User: Which surface of this glutaredoxin, from Negativicutes, does the antibody Fv cover? Target sequence: MKNIKIFILHGCPYCHNAMKAWKELTAQEAYQGMTAEWIYEDEHPESAKGFDHYYCPSIFVDETKVYEAHPGDSYEVTAEKVREALNLAR
The starting Fv, heavy chain then light chain: VH: EVQLVESGGGLVQPGGSLRLSCAASGFKHDGYSSHWVRQAPGKGLEWIGEIRIHKEKQNVHEKFKDRFTISVDKAKNSAYLQMNSLRAEDTAVYYCTRRRIDEETKDVYFVWGQGTLVTVSS VL: DIQLTQSPSSLSASVGDRVTITCRASESHDLDLSNYIQWYQQKPGKAPKLLIYATSNLLSGVPSRFSGSGSGTDFTLTISSLQPEDFATYYCQQYANLMTFGQGTKLEIK

Predicted complex (target, then binder):
């Protein structure tokens, strides 16, 4: 099974959208029991070394970037990308 | 105690260049991001850009990105603003500020230096 | 970019007055700015001084006459009983989407 790594920040409304989408999606039977490594990049900035992103949230499946948020992204955009990551990792 | 100290300001002629420094002390971690903000005489605060300290990756506002660059030296715990092709309208006090997290609440706040004055004049 | 508009741009008030300064964000689709506003006080020749973070949290050492509130796109800074040392310019700041500042509110003590 592939590993999902998600970089987030405190005080980040886009990151909140990703967390909300993850919670809603993993409550579904198709994604039940799936987990991710959630990394608060502002607490552990060294953990982002080697990952090619600037904005948070950013979602990687193994080491492939599936999503990098940009200013203006809607909840629906973020939720689609969380679903894509779940599908790729399962 | 955490402190940020800007230096390198001074008088420069139009078309000239100047490098500002921001030395950080008292921080337990390198931190996430460092920012530059300026304030022209009698004017408000204007964000110039930021740098992600560990990634050493900058994001400079479109207004400035053709003339200004931001860098860090993690060994010296310092950030820099390189300013080129300076104009009279660049006359301002330049501040550095760093993003911090309250350890108990996890709320974000910013620590500020005292600023350094840059005067661009013939 | 999220634009912040402060009202009023300037005001004069007397010692003891209650003062309210507003900060209104431009419409941001689906973005809730609650808890992402900071307020600064700046006196002439000095760096901005943080008063309030996360919209309503008073920084340690700041007098309790200062308070912040708001949600969505509308936020306020209140000084419950104005003191002579409160003469300053006040700025709101958001950091939810990059970083932007309000244009400032100059408070003059009458």

Expert: It covers the face around the Cys-Pro-Tyr-Cys motif, the redox-active site typical of glutaredoxins. Residues are numbered sequentially along each chain; H: and L: mark the binder's chains, and names without a prefix belong to the target. The heavy chain meets three patches: the loop at Leu9 and His10, the acidic stretch Glu41 to Glu43, and the loop from Phe51 to Tyr54. There H:Arg99 pairs with Asp42, H:Lys106 with Glu43 and H:Lys57 with Asp52. The light chain sits over Pro13, Tyr14 and Pro71, which offer mostly greasy and aromatic surface. The complexes are computer models, and the binding outcomes are predictions drawn from them, not measurements.

User: Take H:Arg99 to Leu together with H:Lys106 to Tyr, both in CDR-H3. How does that variant compare with the starting design?

Expert: It ranks far worse, so the starting design remains the current lead. H:Arg99 forms a salt bridge with Asp42 and its side chain hydrogen-bonds to the backbone of His10; H:Lys106 packs on His10 and pairs with Glu43. The variant's own pose is too uncertain to read new contacts from. A likely reason is that two positive charges facing acidic residues are gone, though the pair can't be split into separate effects.

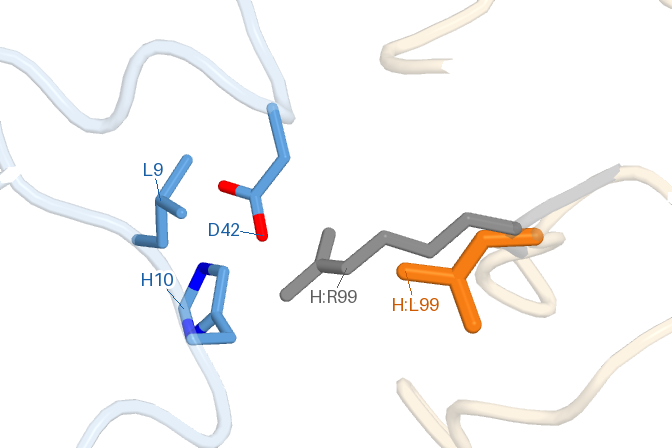
Close-up of H:Arg99 to Leu, laid onto the earlier design's pose, with the old side chain gray, the new one orange and the target's Leu9, His10 and Asp42 blue. Only one of the repeated predictions is pictured each time, with dashes for its possible hydrogen bonds; only those that persist from model to model count as bonds in the text.

User: Next, H:Arg52 to Lys in CDR-H2 with L:Asn97 to Leu in CDR-L3?

Expert: This variant is favored by the calculation and becomes the current lead, carrying both substitutions. H:Arg52 packs on Tyr54 and hydrogen-bonds to its backbone; H:Lys52 keeps only the packing in this model. L:Asn97 hydrogen-bonds to Tyr14 and packs on Pro71, whereas L:Leu97 packs on both. The greasy leucine probably suits that ring and proline better, but the two changes came together, so neither can be credited alone.

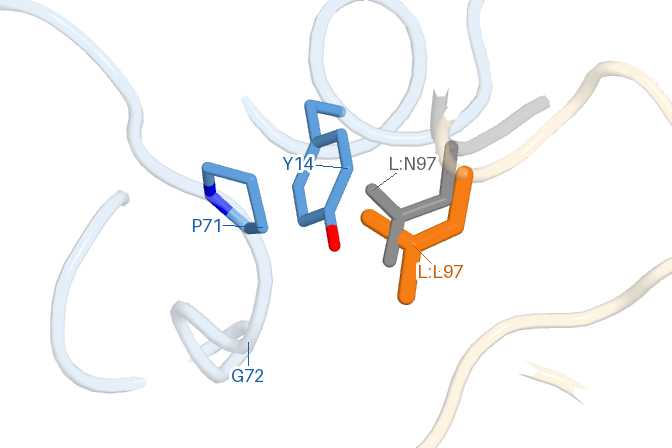
Close-up of L:Asn97 to Leu, with the target's Tyr14, Pro71 and Gly72.

User: What about L:Asp30 to Gly, in CDR-L1?

Expert: It ranks about the same, and the current lead stays as it is. L:Asp30 lies near Glu76, a residue of like charge, and L:Gly30 has no steady contact with the target. Removing that repulsion might be expected to help, yet elsewhere H:Lys55 loses a hydrogen bond to His53. The two could offset each other, but the contacts don't settle it.

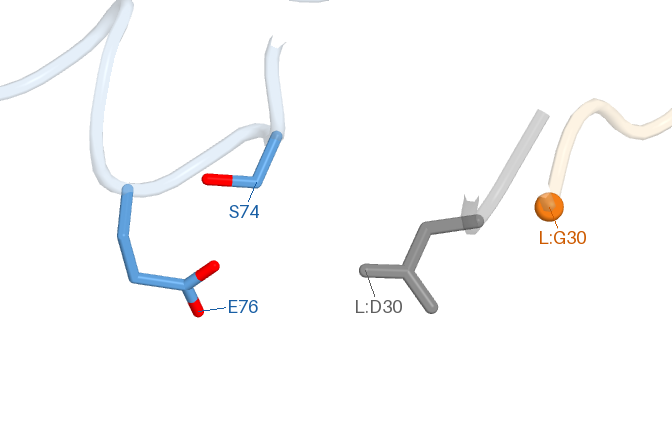
Close-up of L:Asp30 to Gly, with the target's Ser74 and Glu76.

User: And H:Val108 to Phe, in CDR-H3?

Expert: The variant ranks better and is the new current lead, now with H:Phe108. Valine packs on His10 alone; phenylalanine reaches both His10 and Gly11. Around it, the backbone of H:Lys106 gains a hydrogen bond to His10, L:Ala96 starts to pack on Tyr14, and L:Leu97 adds Tyr55. Since this is a single substitution, the predicted gain belongs to it, plausibly because the larger aromatic side chain fills more of the contact.

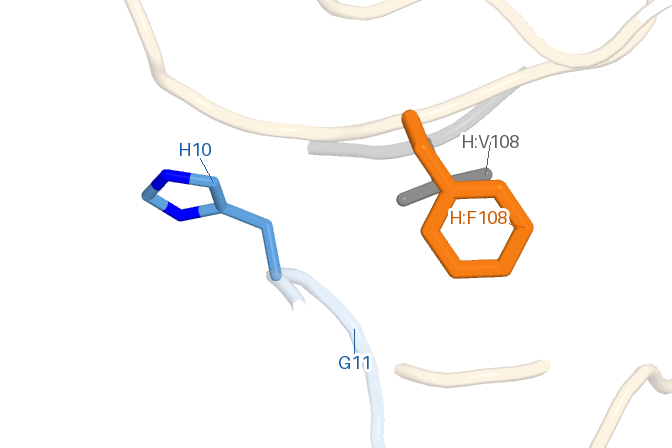
Close-up of H:Val108 to Phe, with the target's His10 and Gly11.

User: With H:Phe108 in place, how does L:Asp30 to Gly do?

Expert: Now it is strongly disfavored by the calculation, and L:Asp30 stays. The local picture hasn't changed: an acidic residue near Glu76 gives way to a glycine that touches nothing steadily. The losses are elsewhere. H:Asn59 drops a hydrogen bond to Tyr55, and L:Ala96 and L:Leu97 both stop packing on Tyr14. Why one small change should disturb those places is not clear from the contacts; the same substitution was neutral before H:Phe108.

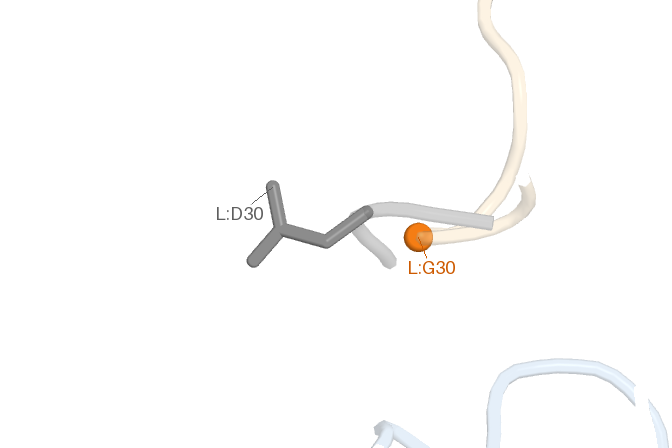
Close-up of L:Asp30 to Gly, where no target residue is close enough to be drawn.

User: H:Lys52 to Arg with H:Lys57 to Arg, both in CDR-H2?

Expert: Far worse in the predicted ranking; the current lead holds. In that lead, H:Lys52 both packs on Tyr54 and hydrogen-bonds to its backbone, and H:Arg52 keeps only the packing. H:Arg57 retains lysine's salt bridge with Asp52 and its packing on Tyr54. Hydrogen bonds from H:Asn59 to Tyr55 and from the backbone of H:Lys106 to His10 also vanish, as does L:Ala96's packing on Tyr14. The visible local loss is at position 52, but the pair alone can't prove which change is responsible.

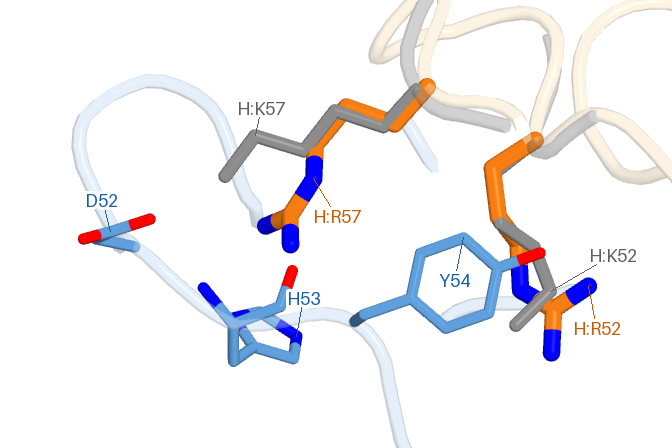
Close-up of H:Lys57 to Arg and H:Lys52 to Arg, with the target's Asp52, His53 and Tyr54.

User: H:Tyr32 to Leu in CDR-H1, along with H:Glu50 to Asp in CDR-H2?

Expert: The calculation disfavors this variant by a wide margin, leaving the current lead in place. H:Tyr32 packs on Leu9, Glu41 and Asp42; H:Leu32 keeps Asp42 and picks up Pro45, but leaves the other two. H:Asp50 preserves glutamate's packing on Tyr54 and its hydrogen bond there. The smaller, non-aromatic side chain at 32 may cover too little, although the paired change prevents a firm verdict.

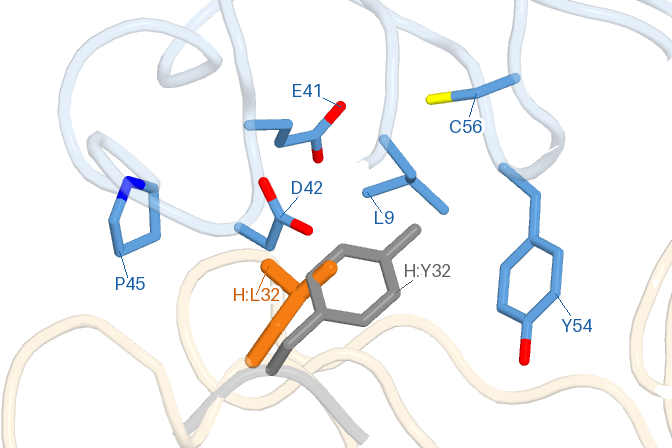
Close-up of H:Tyr32 to Leu, with the target's Leu9, Glu41, Asp42, Pro45, Tyr54 and Cys56.

User: Then H:Tyr32 to Phe, which keeps the ring, with L:Leu31 to Val in CDR-L1?

Expert: That also ranks far worse, and nothing is carried forward. H:Phe32 still packs on Leu9 and Asp42 but not on Glu41. L:Leu31 packs on Pro13 and Tyr14, while the shorter L:Val31 reaches only Tyr14. Both sides lose a little contact, which may contribute, but the size of the predicted drop isn't explained by that, nor can it be divided between them.

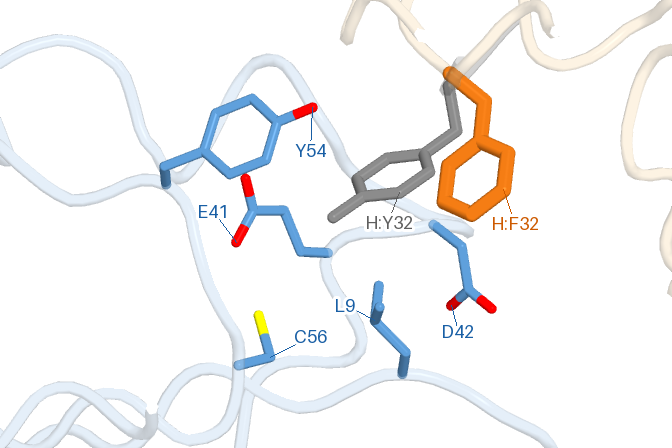
Close-up of H:Tyr32 to Phe, with the target's Leu9, Glu41, Asp42, Tyr54 and Cys56.

User: H:His54 to Trp, in CDR-H2?

Expert: Much worse, by the predicted ranking, so H:His54 remains in the current lead. Histidine hydrogen-bonds to Glu41 and packs on it and on Pro45. Tryptophan keeps the packing but not the hydrogen bond. Across the interface, L:Ala96 loses Tyr14, and L:Leu97 loses Tyr55 and Ala69. Here one substitution accounts for the whole result, and losing a polar partner for Glu41 is a reasonable, partial explanation.

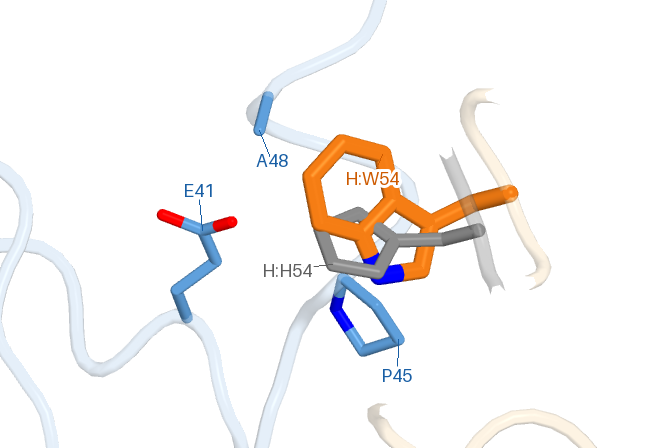
Close-up of H:His54 to Trp, with the target's Glu41, Pro45 and Ala48.

User: H:Arg99 to Glu with L:Leu31 to Gly?

Expert: It falls far below the current lead, which is unchanged. H:Arg99 is the partner of Asp42 and also binds the backbone of His10; L:Leu31 packs on Pro13 and Tyr14. Again the model gives no pose reliable enough to show what replaces them. Glutamate would put a negative charge where Asp42 favors a positive one, a probable problem, while glycine removes a greasy side chain. Their shares can't be separated.

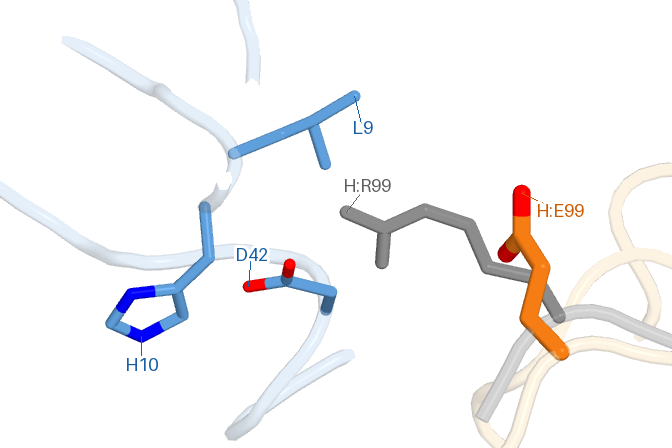
Close-up of H:Arg99 to Glu, laid onto the earlier design's pose, with the target's Leu9, His10 and Asp42.

User: L:His29 to Asp in CDR-L1, with L:Leu97 to Phe in CDR-L3?

Expert: This variant ranks far worse, and the current lead keeps both original residues. L:His29 only grazes Gly72, Asp73 and Ser74, and L:Asp29 has no steady contact. L:Phe97 packs on the same five residues as leucine: Tyr14, Tyr55, Ala69, His70 and Pro71. Meanwhile H:His54 shifts from Glu41 to Glu46, and H:Lys55 stops packing on His53. An added negative charge near Asp73 may hurt, but the contacts don't establish the cause.

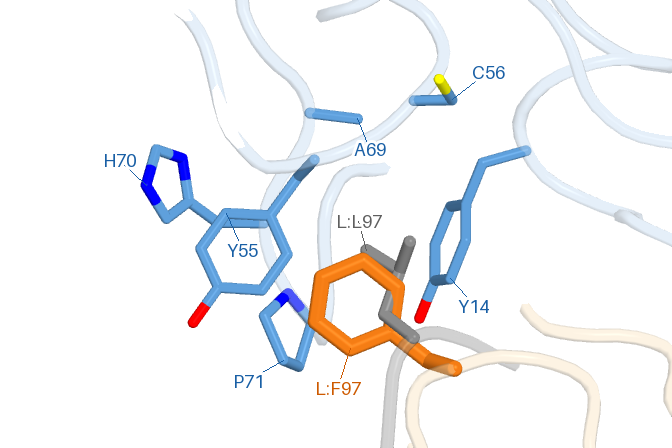
Close-up of L:Leu97 to Phe, with the target's Tyr14, Tyr55, Cys56, Ala69, His70 and Pro71.

User: What does H:Lys52 to Arg do by itself?

Expert: Alone, it is still disfavored by a large margin, so H:Lys52 stays. The arginine packs on Tyr54 but lacks lysine's hydrogen bond to that residue's backbone. H:Asn59 loses Tyr55, and L:Ala96 and L:Leu97 lose Tyr14. Charge is unchanged, so charge can't be the reason. The lost hydrogen bond may matter, though arginine made one in the starting design, so the fit seems to depend on the surroundings.

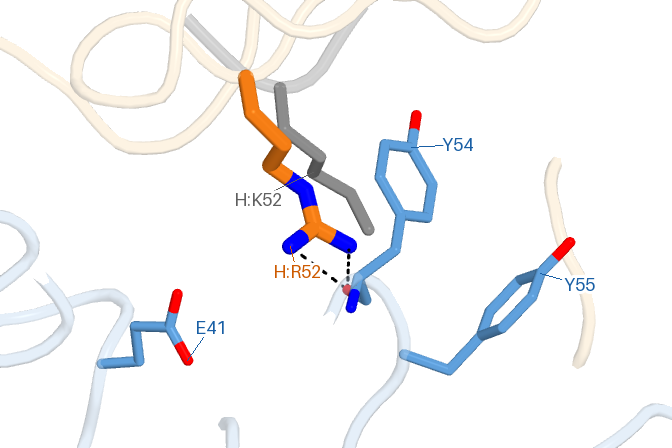
Close-up of H:Lys52 to Arg, with the target's Glu41, Tyr54 and Tyr55.

User: And H:Lys52 to Tyr?

Expert: Another far worse ranking, with the current lead retained. Tyrosine packs on Tyr54 without the hydrogen bond to its backbone. H:Glu50 no longer packs on Tyr54, H:Asn59 loses its hydrogen bond to Tyr55, and the backbone of H:Lys106 loses the one to His10. As with arginine, packing alone appears not to replace what lysine provides.

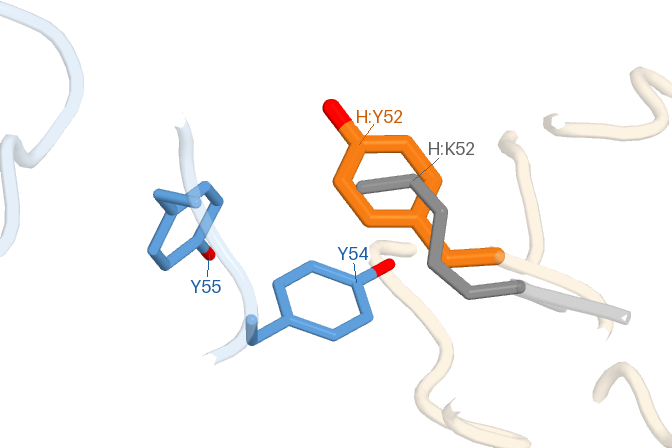
Close-up of H:Lys52 to Tyr, with the target's Tyr54 and Tyr55.

User: H:Lys57 to Arg with L:Tyr36 to Ser in CDR-L1?

Expert: The pair ranks better and becomes the current lead. H:Arg57 keeps the salt bridge with Asp52 and the packing on Tyr54, and its side chain adds a hydrogen bond to the backbone of His53. L:Tyr36 packs on Gly11, Cys12 and Pro13; L:Ser36 only brushes Gly11, while neighboring L:Asn35 now packs there. The extra hydrogen bond is the clearest local gain, but the credit remains shared.

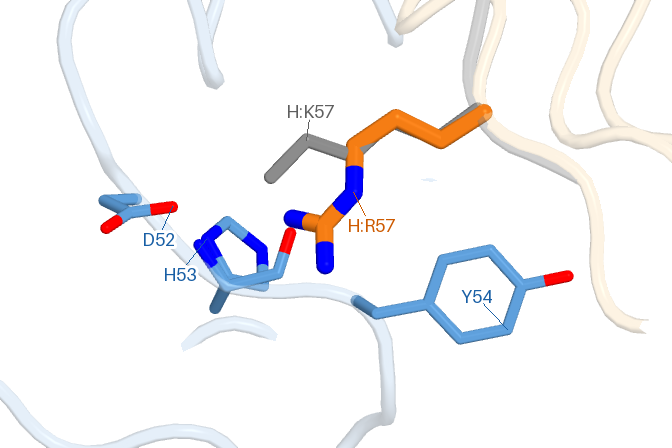
Close-up of H:Lys57 to Arg, with the target's Asp52, His53 and Tyr54.

User: H:Gly31 to Ser, in CDR-H1?

Expert: No real change in rank, so H:Gly31 is kept. Glycine has only a marginal touch on Pro45, and serine has no steady contact with the target. With so little interaction either way, a neutral prediction is unsurprising.

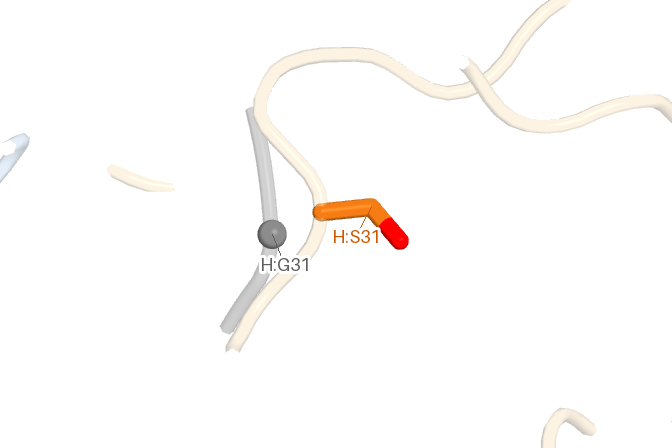
Close-up of H:Gly31 to Ser, where no target residue is close enough to be drawn.

User: H:Tyr32 to Ser with L:Leu97 to Tyr?

Expert: The calculation puts it far behind the current lead, which stands. H:Ser32 scarcely meets Asp42, having given up tyrosine's packing on Leu9 and Glu41. L:Tyr97 packs only on Pro71, where leucine covers five residues. H:Arg99 also loses its packing on Asp42. New contacts at His10 and Gly11 don't make up for this in the prediction. Lost packing on both chains is the likely reason, with the shares unknown.

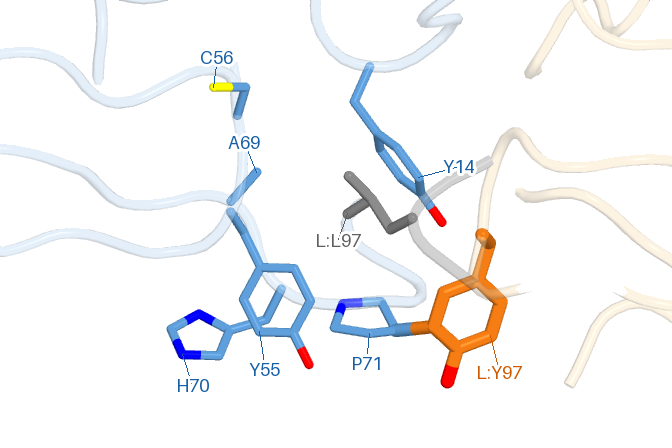
Close-up of L:Leu97 to Tyr, with the target's Tyr14, Tyr55, Cys56, Ala69, His70 and Pro71.

User: Which design is the overall best, and what does it carry?

Expert: It is the current lead with H:Arg52 to Lys, H:Lys57 to Arg, H:Val108 to Phe, L:Tyr36 to Ser and L:Asn97 to Leu. It ranks far better than the starting design, though whether it really binds is unknown. Its sequence: VH: EVQLVESGGGLVQPGGSLRLSCAASGFKHDGYSSHWVRQAPGKGLEWIGEIKIHKERQNVHEKFKDRFTISVDKAKNSAYLQMNSLRAEDTAVYYCTRRRIDEETKDFYFVWGQGTLVTVSS VL: DIQLTQSPSSLSASVGDRVTITCRASESHDLDLSNSIQWYQQKPGKAPKLLIYATSNLLSGVPSRFSGSGSGTDFTLTISSLQPEDFATYYCQQYALLMTFGQGTKLEIK

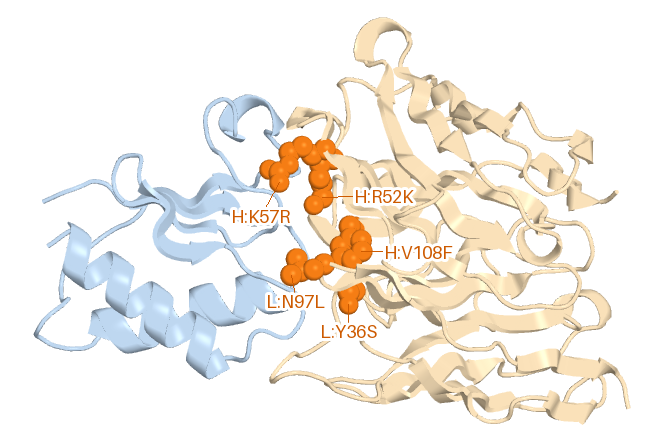
The whole final complex, with the target pale blue, the binder pale orange and the side chains that differ from the start shown as orange spheres.

User: So what does this target want from a binder?

Expert: The predictions favor positive side chains against its acidic patches: H:Arg99 at Asp42, H:Lys106 at Glu43 and H:Arg57 at Asp52. Losing the charge at 99 fares badly, though only in paired variants; arginine at 57 looks good, but arrived with L:Ser36. At H:52, lysine is favored over arginine and tyrosine in single tests on designs with H:Phe108. H:His54 suits Glu41 and Pro45 better than tryptophan does.

For packing, the clearest lesson is H:Phe108 over valine beside His10 and Gly11. H:Tyr32 is best left alone: leucine, phenylalanine and serine all rank far worse, each with a partner change. Greasy leucines at L:31 and L:97 suit Pro13, Tyr14 and Pro71, and the bulkier aromatics tried at L:97 do poorly, again in pairs. Avoid assuming that a residue with few contacts is free to change: H:Gly31 tolerates serine, but L:Asp30 to Gly goes from neutral to strongly disfavored once the interface around it has changed.